A tyrosine on a loop of the target sat within reach of all three strands of the starting binder. Close by, a target strand offered an arginine, several hydrophobic side chains and a stretch of backbone available for pairing. The target was a bacterial BP74 N-terminal domain-containing protein, possibly just one domain of it, and the design was an 88-residue minibinder.

Target sequence: MPRYFAFMQREDQEFVFELTDEEKIAHARRILSGEEKQEVHVMGQIRPGAKSYNPGWDYHVLPDSVRFFQMAIEVCDANMQYVEDHLDEAGGAFLPGYYWCPWDSTLTREVAP

Starting binder: GVEEVLAENVRELVEYLRELVERLGIDSEEIREIIEEIEENAEEITKDELAELLKELAKEFRKEGYIVMFVFESENGKPVIRVIVFFN

Predicted structure:
């Protein structure tokens, strides 16, 4: 059953993503509850196209690609607005493979469907 | 294409990196030296120390024409590193 979670950066807007994998859903809930002891951020592969659960942005994260990371090394860090403004460039030199690893992202809440 | 591999420990990471270098035909002293340093310290290297070496390694792969990403995933205990390699 799909579940929805939000993260924020310094932009004051939330970015909502979908999870369908039970282990990743449980992991997200451990992060929100504070059971996860390490500081973690959200990454995944993006695609152009708005989703109804993420109406503030013209792109979304593929549910199966979502990972919670401590550090990511190489060329995937960008803020939400920069990605929005350069979305037509993503998947080439900008965000190769559509990998997006916003280092300052913080999971904030589970979102009702 | 894109290749993803999950290394469950530093030794597995080194094994993969050496196989990758051989498979790509890379002849770089800098890359070999960094991989050797990781291997020599594999049992005691901290996450931060490993991250610094992997930052240098990613730069060296880029000079050879390859984008290689390293992701430290959130696992308690041992480091778990996903390696993502982009091919053209």
């Amino acid at each position: 059953m799909p579940r929805y979670f939000a993260f924020m950066q310094r932009e004051d807007q939330e970015f909502v993503f979908e999870l369908t994998d039970e282990e990743k859903i449980a992991h997200a809930r451990r992060i929100l509850s504070g059971e996860e002891k390490q500081e973690v951020h959200v990454m995944g592969q993006i695609r152009p196209g708005a989703k109804s659960y993420n109406p503030g942005w013209d792109y979304h994260v593929l549910p199966d690609s979502v990972r919670f990371f401590q550090m990511a090394i190489e060329v995937c860090d960008a803020n939400m607005q920069y990605v929005e403004d350069h979305l037509d460039e993503a998947g080439g030199a900008f965000l190769p493979g559509y990998y997006w690893c916003p280092w300052d992202s913080t999971l904030t809440r589970e979102v009702a469907p | 294409g894109v290749e993803e591999v999950l290394a469950e420990n530093v030794r597995e990471l080194v094994e993969y990196l050496r196989e990758l270098v051989e498979r790509l035909g890379i002849d770089s002293e800098e890359i070999r030296e960094i991989i050797e340093e990781i291997e020599e310290n594999a049992e005691e290297i901290t996450k931060d120390e490993l991250a610094e070496l992997l930052k240098e390694l990613a730069k060296e792969f880029r000079k050879e024409g390859y984008i290689v990403m390293f992701v430290f995933e959130s696992e308690n205990g041992k480091p778990v590193i996903r390696v993502i390699v982009f091919f053209n």

Every structure and change in binding here came from computational prediction, with nothing measured at the bench.

At the outset, the binder's second strand paired its Phe70 and Phe72 backbone with target Gln70, Met71 and Ile73. Binder Glu4 reached both the tyrosine, target Tyr99, and the arginine, target Arg67. Each trial made substitutions in the binder, starting from the best design so far.

## Trial 1: The second strand

On a quick pass, p.Met69Asp with p.Phe72His seemed to hurt predicted binding badly. Binder Met69 had rested against target Cys76 and Tyr99, and binder Phe72 against target Met71. The variant could not be placed reliably, so there were no new contacts to read. Putting polar groups on these hydrophobic surfaces was plausibly costly, and the starting design stayed.

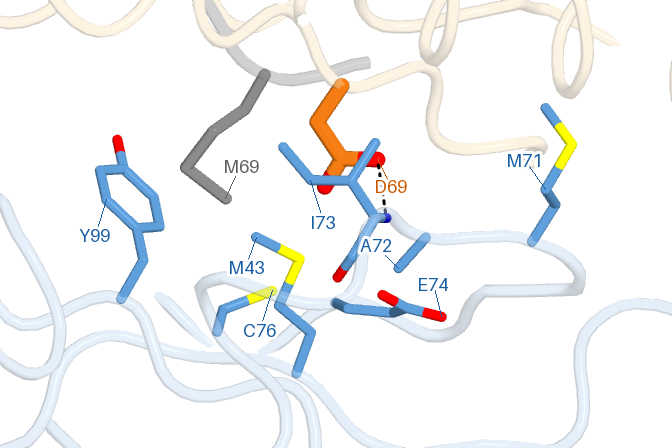
Binder p.Met69Asp is shown near target Cys76 and Tyr99, with the old side chain gray, the new one orange and target residues blue. Only one of the repeated predictions is pictured each time, with dashes for its possible hydrogen bonds; the text goes by what most predictions agree on, which may be fewer bonds.

## Trial 2: A proline and an isoleucine

The change was p.Lys47Pro with p.Phe86Ile, and the predicted hold on the target was tighter. Proline gave up binder Lys47's hydrogen bond to target Gln70, while binder Ile86 kept target Pro96 and Tyr99 but no longer reached Gly97. Elsewhere, binder Val2 settled against target Tyr99, and binder Glu73 against target Arg67. A small reseating may have outweighed the losses. Both substitutions were carried forward.

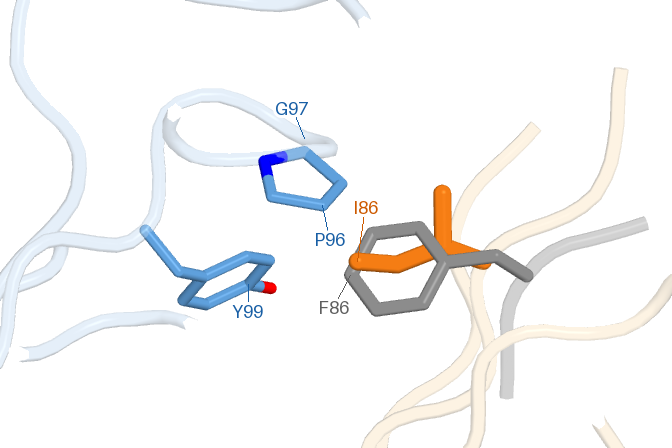
Binder p.Phe86Ile is shown beside target Pro96, Gly97 and Tyr99.

## Trial 3: Exchanging basic residues

Against the best design so far, p.Arg18Lys with p.Lys55Arg was predicted to be about equivalent. Binder position 18, in the first helix, had no lasting target contact either way. In the third helix, Arg55 lay against target Ile73 as lysine had. Binder Phe70 also gained packing there, without evident benefit, and neither substitution was kept.

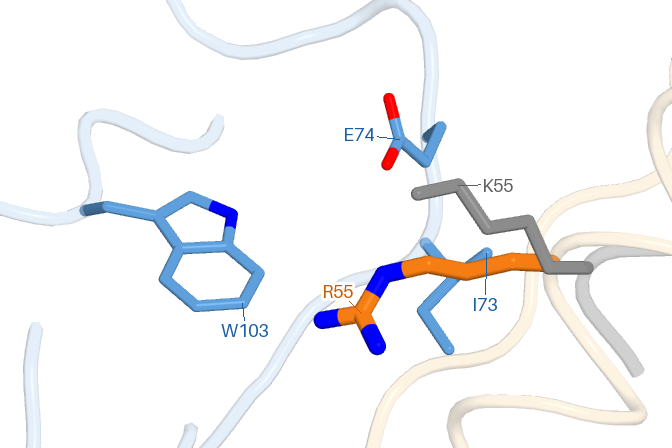
Binder p.Lys55Arg is shown with target Ile73, Glu74 and Trp103.

## Trial 4: An arginine and a tyrosine

With p.Met69Arg and p.Arg82Tyr, the binder was expected to bind far less tightly. Binder Arg69 touched target Glu74 and Cys76 but lost methionine's contact with Tyr99. On the binder's third strand, Tyr82 hydrogen-bonded to target Arg67, replacing a pairing of like charges. Charges of both signs at position 69 had now accompanied large losses, suggesting a hydrophobic preference, although neither was tested alone. The pair was dropped.

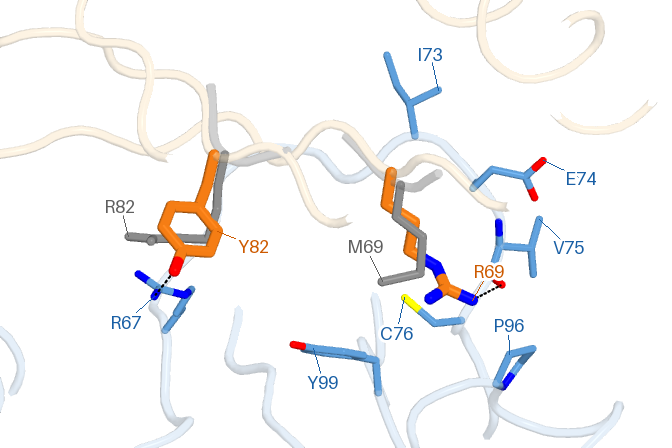
Binder p.Met69Arg and p.Arg82Tyr are shown with target residues including Arg67, Glu74, Cys76 and Tyr99.

## Trial 5: A serine and a leucine

In the variant carrying p.Val2Ser and p.Ser74Leu, the modelled interaction was strengthened. Binder Ser2 offered a hydrogen bond to target Tyr99, where valine had only packed. Binder Ser74 had merely grazed the target, whereas leucine reached from the second strand to lie against target Gln38, Val40 and Gln70. Either the polar bond or the extra buried surface could have helped, and both substitutions were retained.

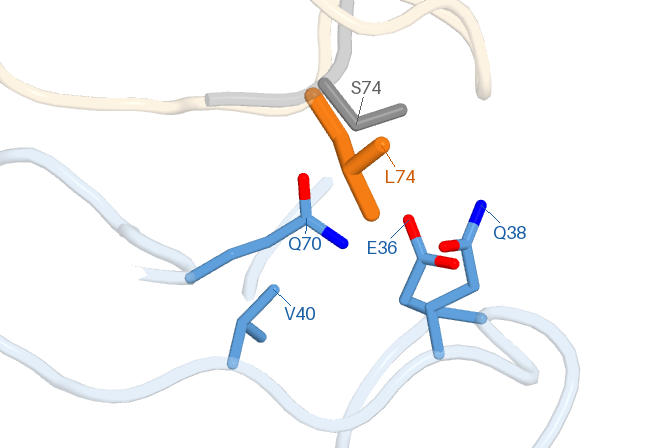
Binder p.Ser74Leu is shown among target Glu36, Gln38, Val40 and Gln70.

## Trial 6: A methionine and a threonine

A quick look at p.Phe72Met with p.Arg82Thr showed a large drop in predicted binding. Binder Met72 preserved the backbone pairing and the contact with target Met71, and binder Thr82 hydrogen-bonded to target Arg67. However, packing was lost between binder Glu73 and target Arg67, and between binder Leu74 and target Gln38, even as Leu74 gained a backbone hydrogen bond to target Gln70. These shifts hardly explained so large a drop. Neither substitution was kept.

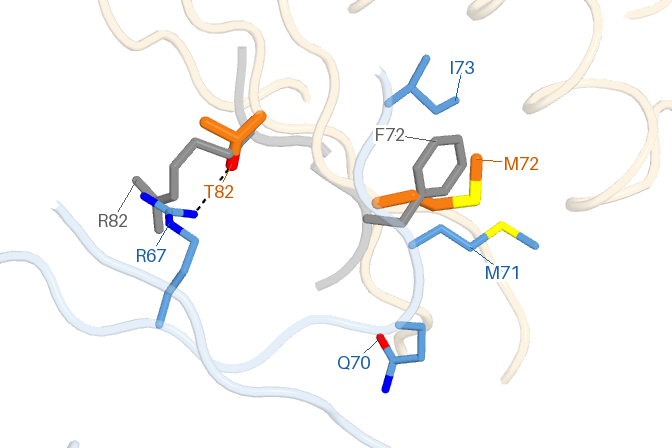
Binder p.Phe72Met and p.Arg82Thr are shown with target Arg67, Gln70, Met71 and Ile73.

## Trial 7: A loop and the first helix

Next came p.Asn9Ser with p.Glu15Arg, and the predicted hold was neither appreciably tighter nor looser. Neither binder position made a persistent target contact before or after, which probably explained the indifference. The best design so far stood.

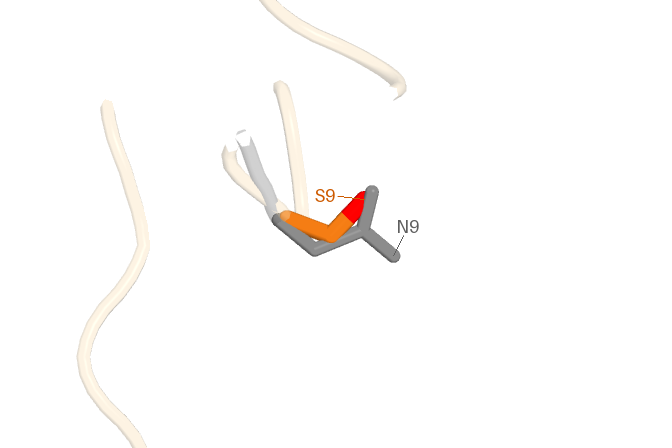
Binder p.Asn9Ser is shown, with no target residue near enough to draw.

## Trial 8: Two arginines

Compared with the best design so far, p.Arg62His with p.Arg82Asp was computed to bind about equally well. Binder Arg82 had sat close to target Arg67, positive beside positive, and aspartate turned that into a salt bridge. Meanwhile, histidine lost the bridge from binder Arg62 to target Glu74. A gain and a loss may have cancelled, or both may have mattered little. The pair was set aside.

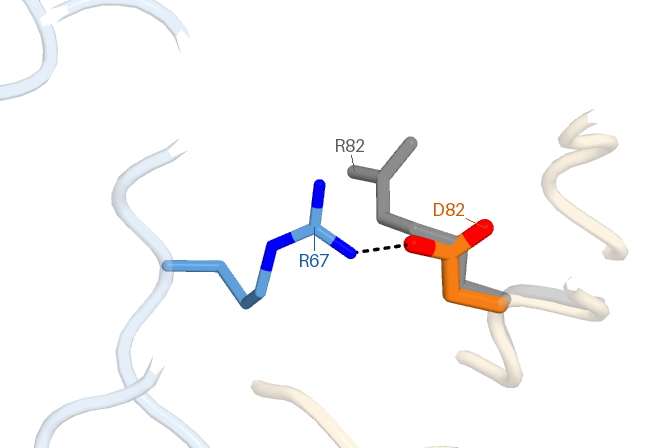
Binder p.Arg82Asp is shown next to target Arg67.

## Trial 9: A histidine and an arginine

With p.Tyr66His and p.Leu74Arg, the binder was expected to bind about as tightly as before. Binder loop position 66 had no steady contact in either form. Binder Arg74 kept target Gln38 and Gln70 but lost Val40, so its long aliphatic stem may have largely stood in for leucine. Neither substitution was adopted.

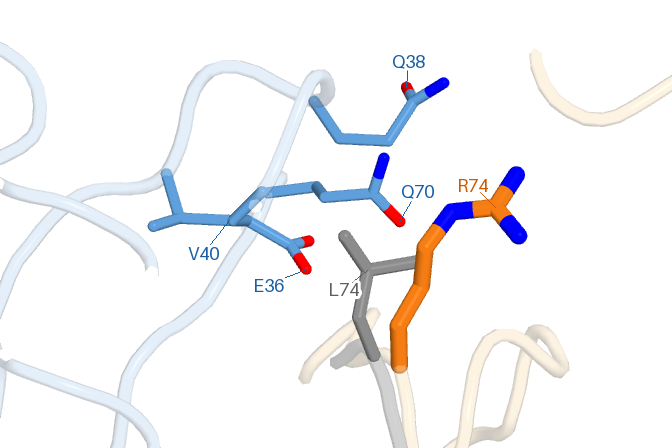
Binder p.Leu74Arg is shown with target Glu36, Gln38, Val40 and Gln70.

## Trial 10: Positions 2 and 72

In the variant with p.Ser2Val and p.Phe72Met, the predicted interaction was weakened. Binder Val2 touched target Tyr99 but could not supply serine's hydrogen bond. Binder Met72 again kept phenylalanine's contacts, yet had now appeared in two weaker designs. A rigid ring might suit target Met71 better than a flexible chain, though the lost hydrogen bond could also have been responsible. Both were discarded.

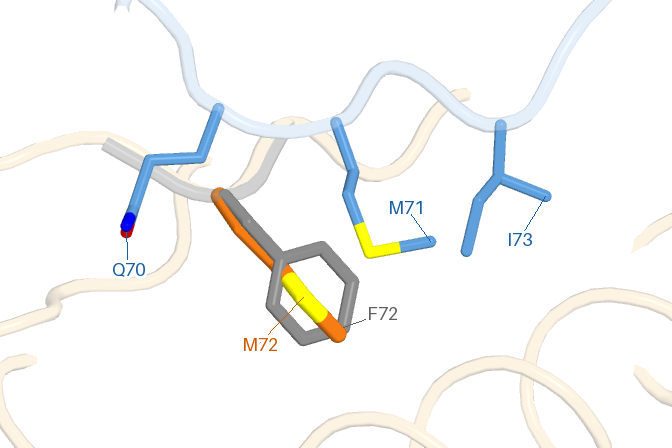
Binder p.Phe72Met is shown beside target Gln70, Met71 and Ile73.

## Trial 11: Positions 74 and 81

At a glance, p.Leu74Arg with p.Ile81Val seemed neutral for predicted binding. Binder Arg74 once more held target Gln38 and Gln70 without Val40, and binder position 81 made no regular target contact with either side chain. This supported the idea that position 74 tolerated different long side chains. The design was left unchanged.

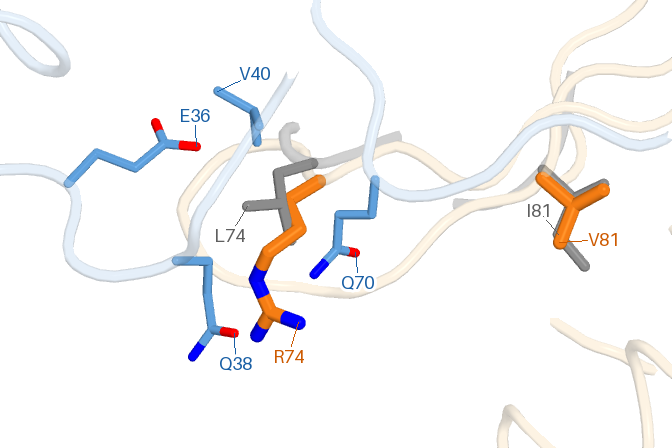
Binder p.Leu74Arg and p.Ile81Val are shown with target Glu36, Gln38, Val40 and Gln70.

## Trial 12: Along the paired strand

The substitutions were p.Phe70Lys and p.Glu73Asp, and the computed hold was far looser. Binder Phe70 had shared a backbone hydrogen bond with target Ile73, while binder Glu73 had leaned on target Arg67 and Phe69. No trustworthy arrangement of the new complex emerged. Losing an aromatic side chain and adding aspartate, a poor strand former, might have unsettled the pairing strand. Neither went forward.

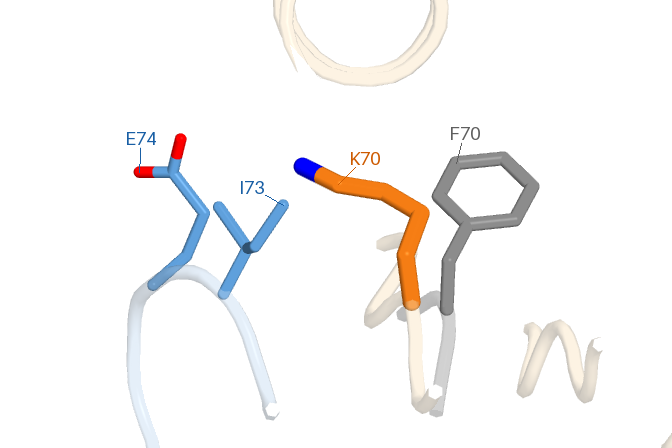
Binder p.Phe70Lys is shown near target Ile73 and Glu74.

## Trial 13: A leucine and a glutamate

Against the best design so far, p.Ile67Leu with p.Arg82Glu was predicted to bind more strongly. Binder Leu67 rested on target Pro96, as isoleucine had. Binder Glu82 replaced the like-charge encounter with a salt bridge to target Arg67. Binder Glu73 also regained its bridge to that arginine, and binder Val71 its contact with target Ala72. Better charge matching was the likeliest explanation, though the leucine's share could not be separated. Both were carried forward.

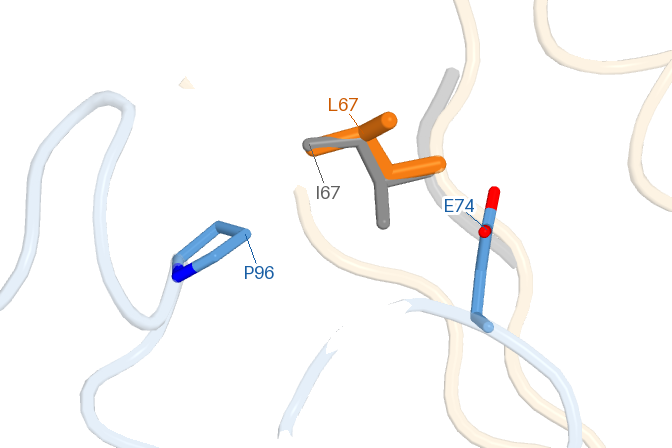
Binder p.Ile67Leu is shown with target Glu74 and Pro96.

## Trial 14: Two shorter side chains

With p.Glu4Asp and p.Leu74Ser, the binder was expected to bind less tightly. Binder Asp4 still bridged to target Arg67 but no longer reached Tyr99. Binder Ser2 lost that tyrosine too, and binder Glu73 lost its salt bridge. Serine at position 74 only brushed the target, where leucine had covered target Glu36, Gln38, Val40 and Gln70. Reach may have mattered at either site, and the pair was rejected.

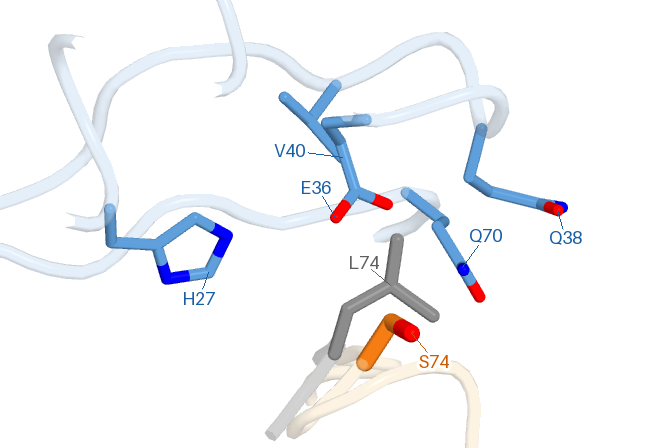
Binder p.Leu74Ser is shown among target His27, Glu36, Gln38, Val40 and Gln70.

## Trial 15: An aspartate and a proline

In the variant combining p.Glu4Asp with p.Leu74Pro, the modelled interaction was greatly weakened. Binder positions 2 and 4 again lost target Tyr99, and binder Val71 lost target Ala72. Proline kept leucine's contacts, yet this design fared worse than the previous variant, which differed only in having serine there. Proline's constrained backbone may have strained the strand. Neither substitution was kept.

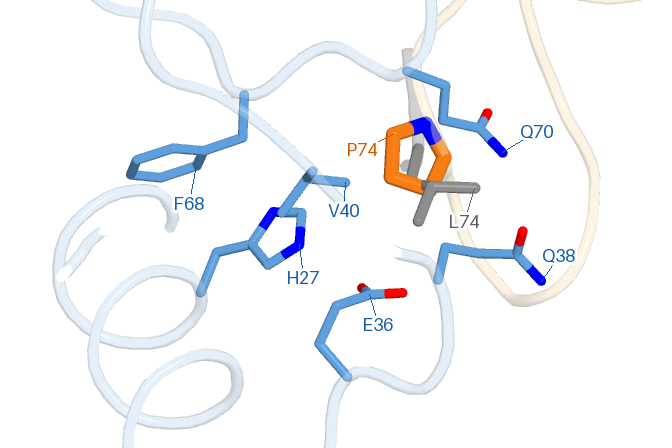
Binder p.Leu74Pro is shown with target residues including Glu36, Gln38, Val40 and Gln70.

## Trial 16: Two changes of charge

On a quick pass, p.Lys55Asp with p.Glu82Gln seemed to hurt predicted binding. Binder Asp55 still touched target Ile73, but brought a negative charge near target Glu74. Neutral binder Gln82 scarcely reached target Arg67, where glutamate had formed a salt bridge. Both changes plausibly worsened the charge match, and both were dropped.

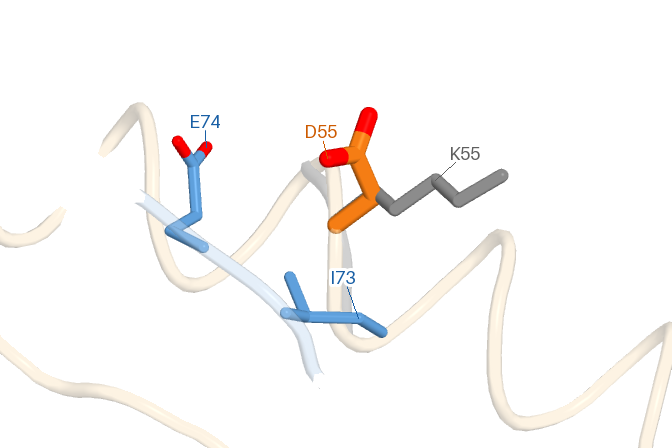
Binder p.Lys55Asp is shown beside target Ile73 and Glu74.

## Trial 17: Two aromatic rings

The change was p.Leu54Phe with p.Val68Tyr, and the predicted hold was much looser. Binder Leu54 and Val68 had only skimmed the target around Ile73, and the variant had no dependable placement, so contacts could not explain the result. The larger rings may have crowded the binder's own fold. Neither was retained.

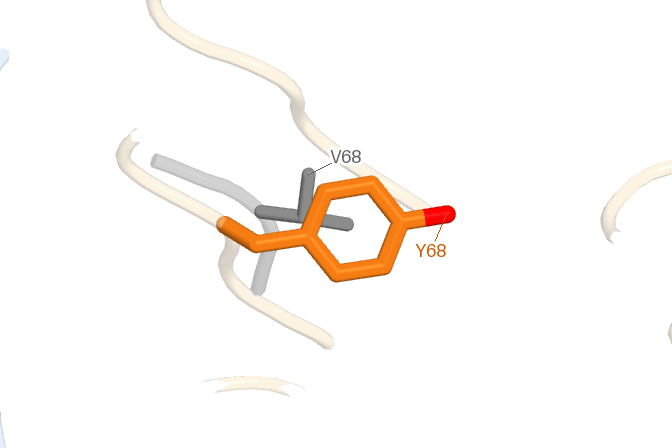
Binder p.Val68Tyr is shown, with no target residue close enough to appear.

## What the target wanted

The best design overall came from trial 13 and was predicted to bind far better than the start. It carried p.Val2Ser, p.Lys47Pro, p.Ile67Leu, p.Ser74Leu, p.Arg82Glu and p.Phe86Ile.

Final binder: GSEEVLAENVRELVEYLRELVERLGIDSEEIREIIEEIEENAEEITPDELAELLKELAKEFRKEGYLVMFVFELENGKPVIEVIVIFN

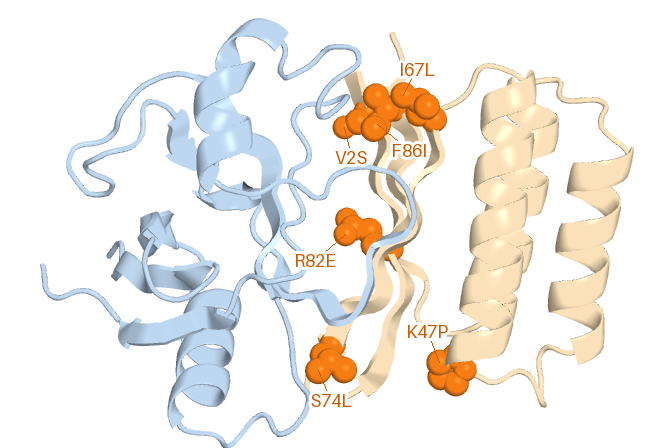
The whole final complex is shown with the target pale blue, the binder pale orange and side chains that differ from the start as orange spheres.

Because substitutions came in pairs, most preferences for single residues remained inferences. The predictions favored an intact second strand, with binder Phe70 and Phe72 pairing along target Gln70, Met71 and Ile73. Hydrophobic binder Met69 and Val71 supplied packing, and a long side chain, leucine or arginine, suited binder position 74. Binder Leu67, Ile84 and Ile86 covered the target's Pro96 and Tyr99 patch, while binder Ser2 and Glu4 hydrogen-bonded to that tyrosine.

The predictions also favored complementary charge, with glutamates at binder positions 4, 73 and 82 around target Arg67, and basic residues at binder positions 55 and 62 near target Ile73 and Glu74. They disfavored designs that put a charge at binder position 69, replaced the rings at 70 or 72, shortened the glutamates at 4 or 73, placed an acid at 55 or a proline at 74, or added bulky aromatics at 54 and 68.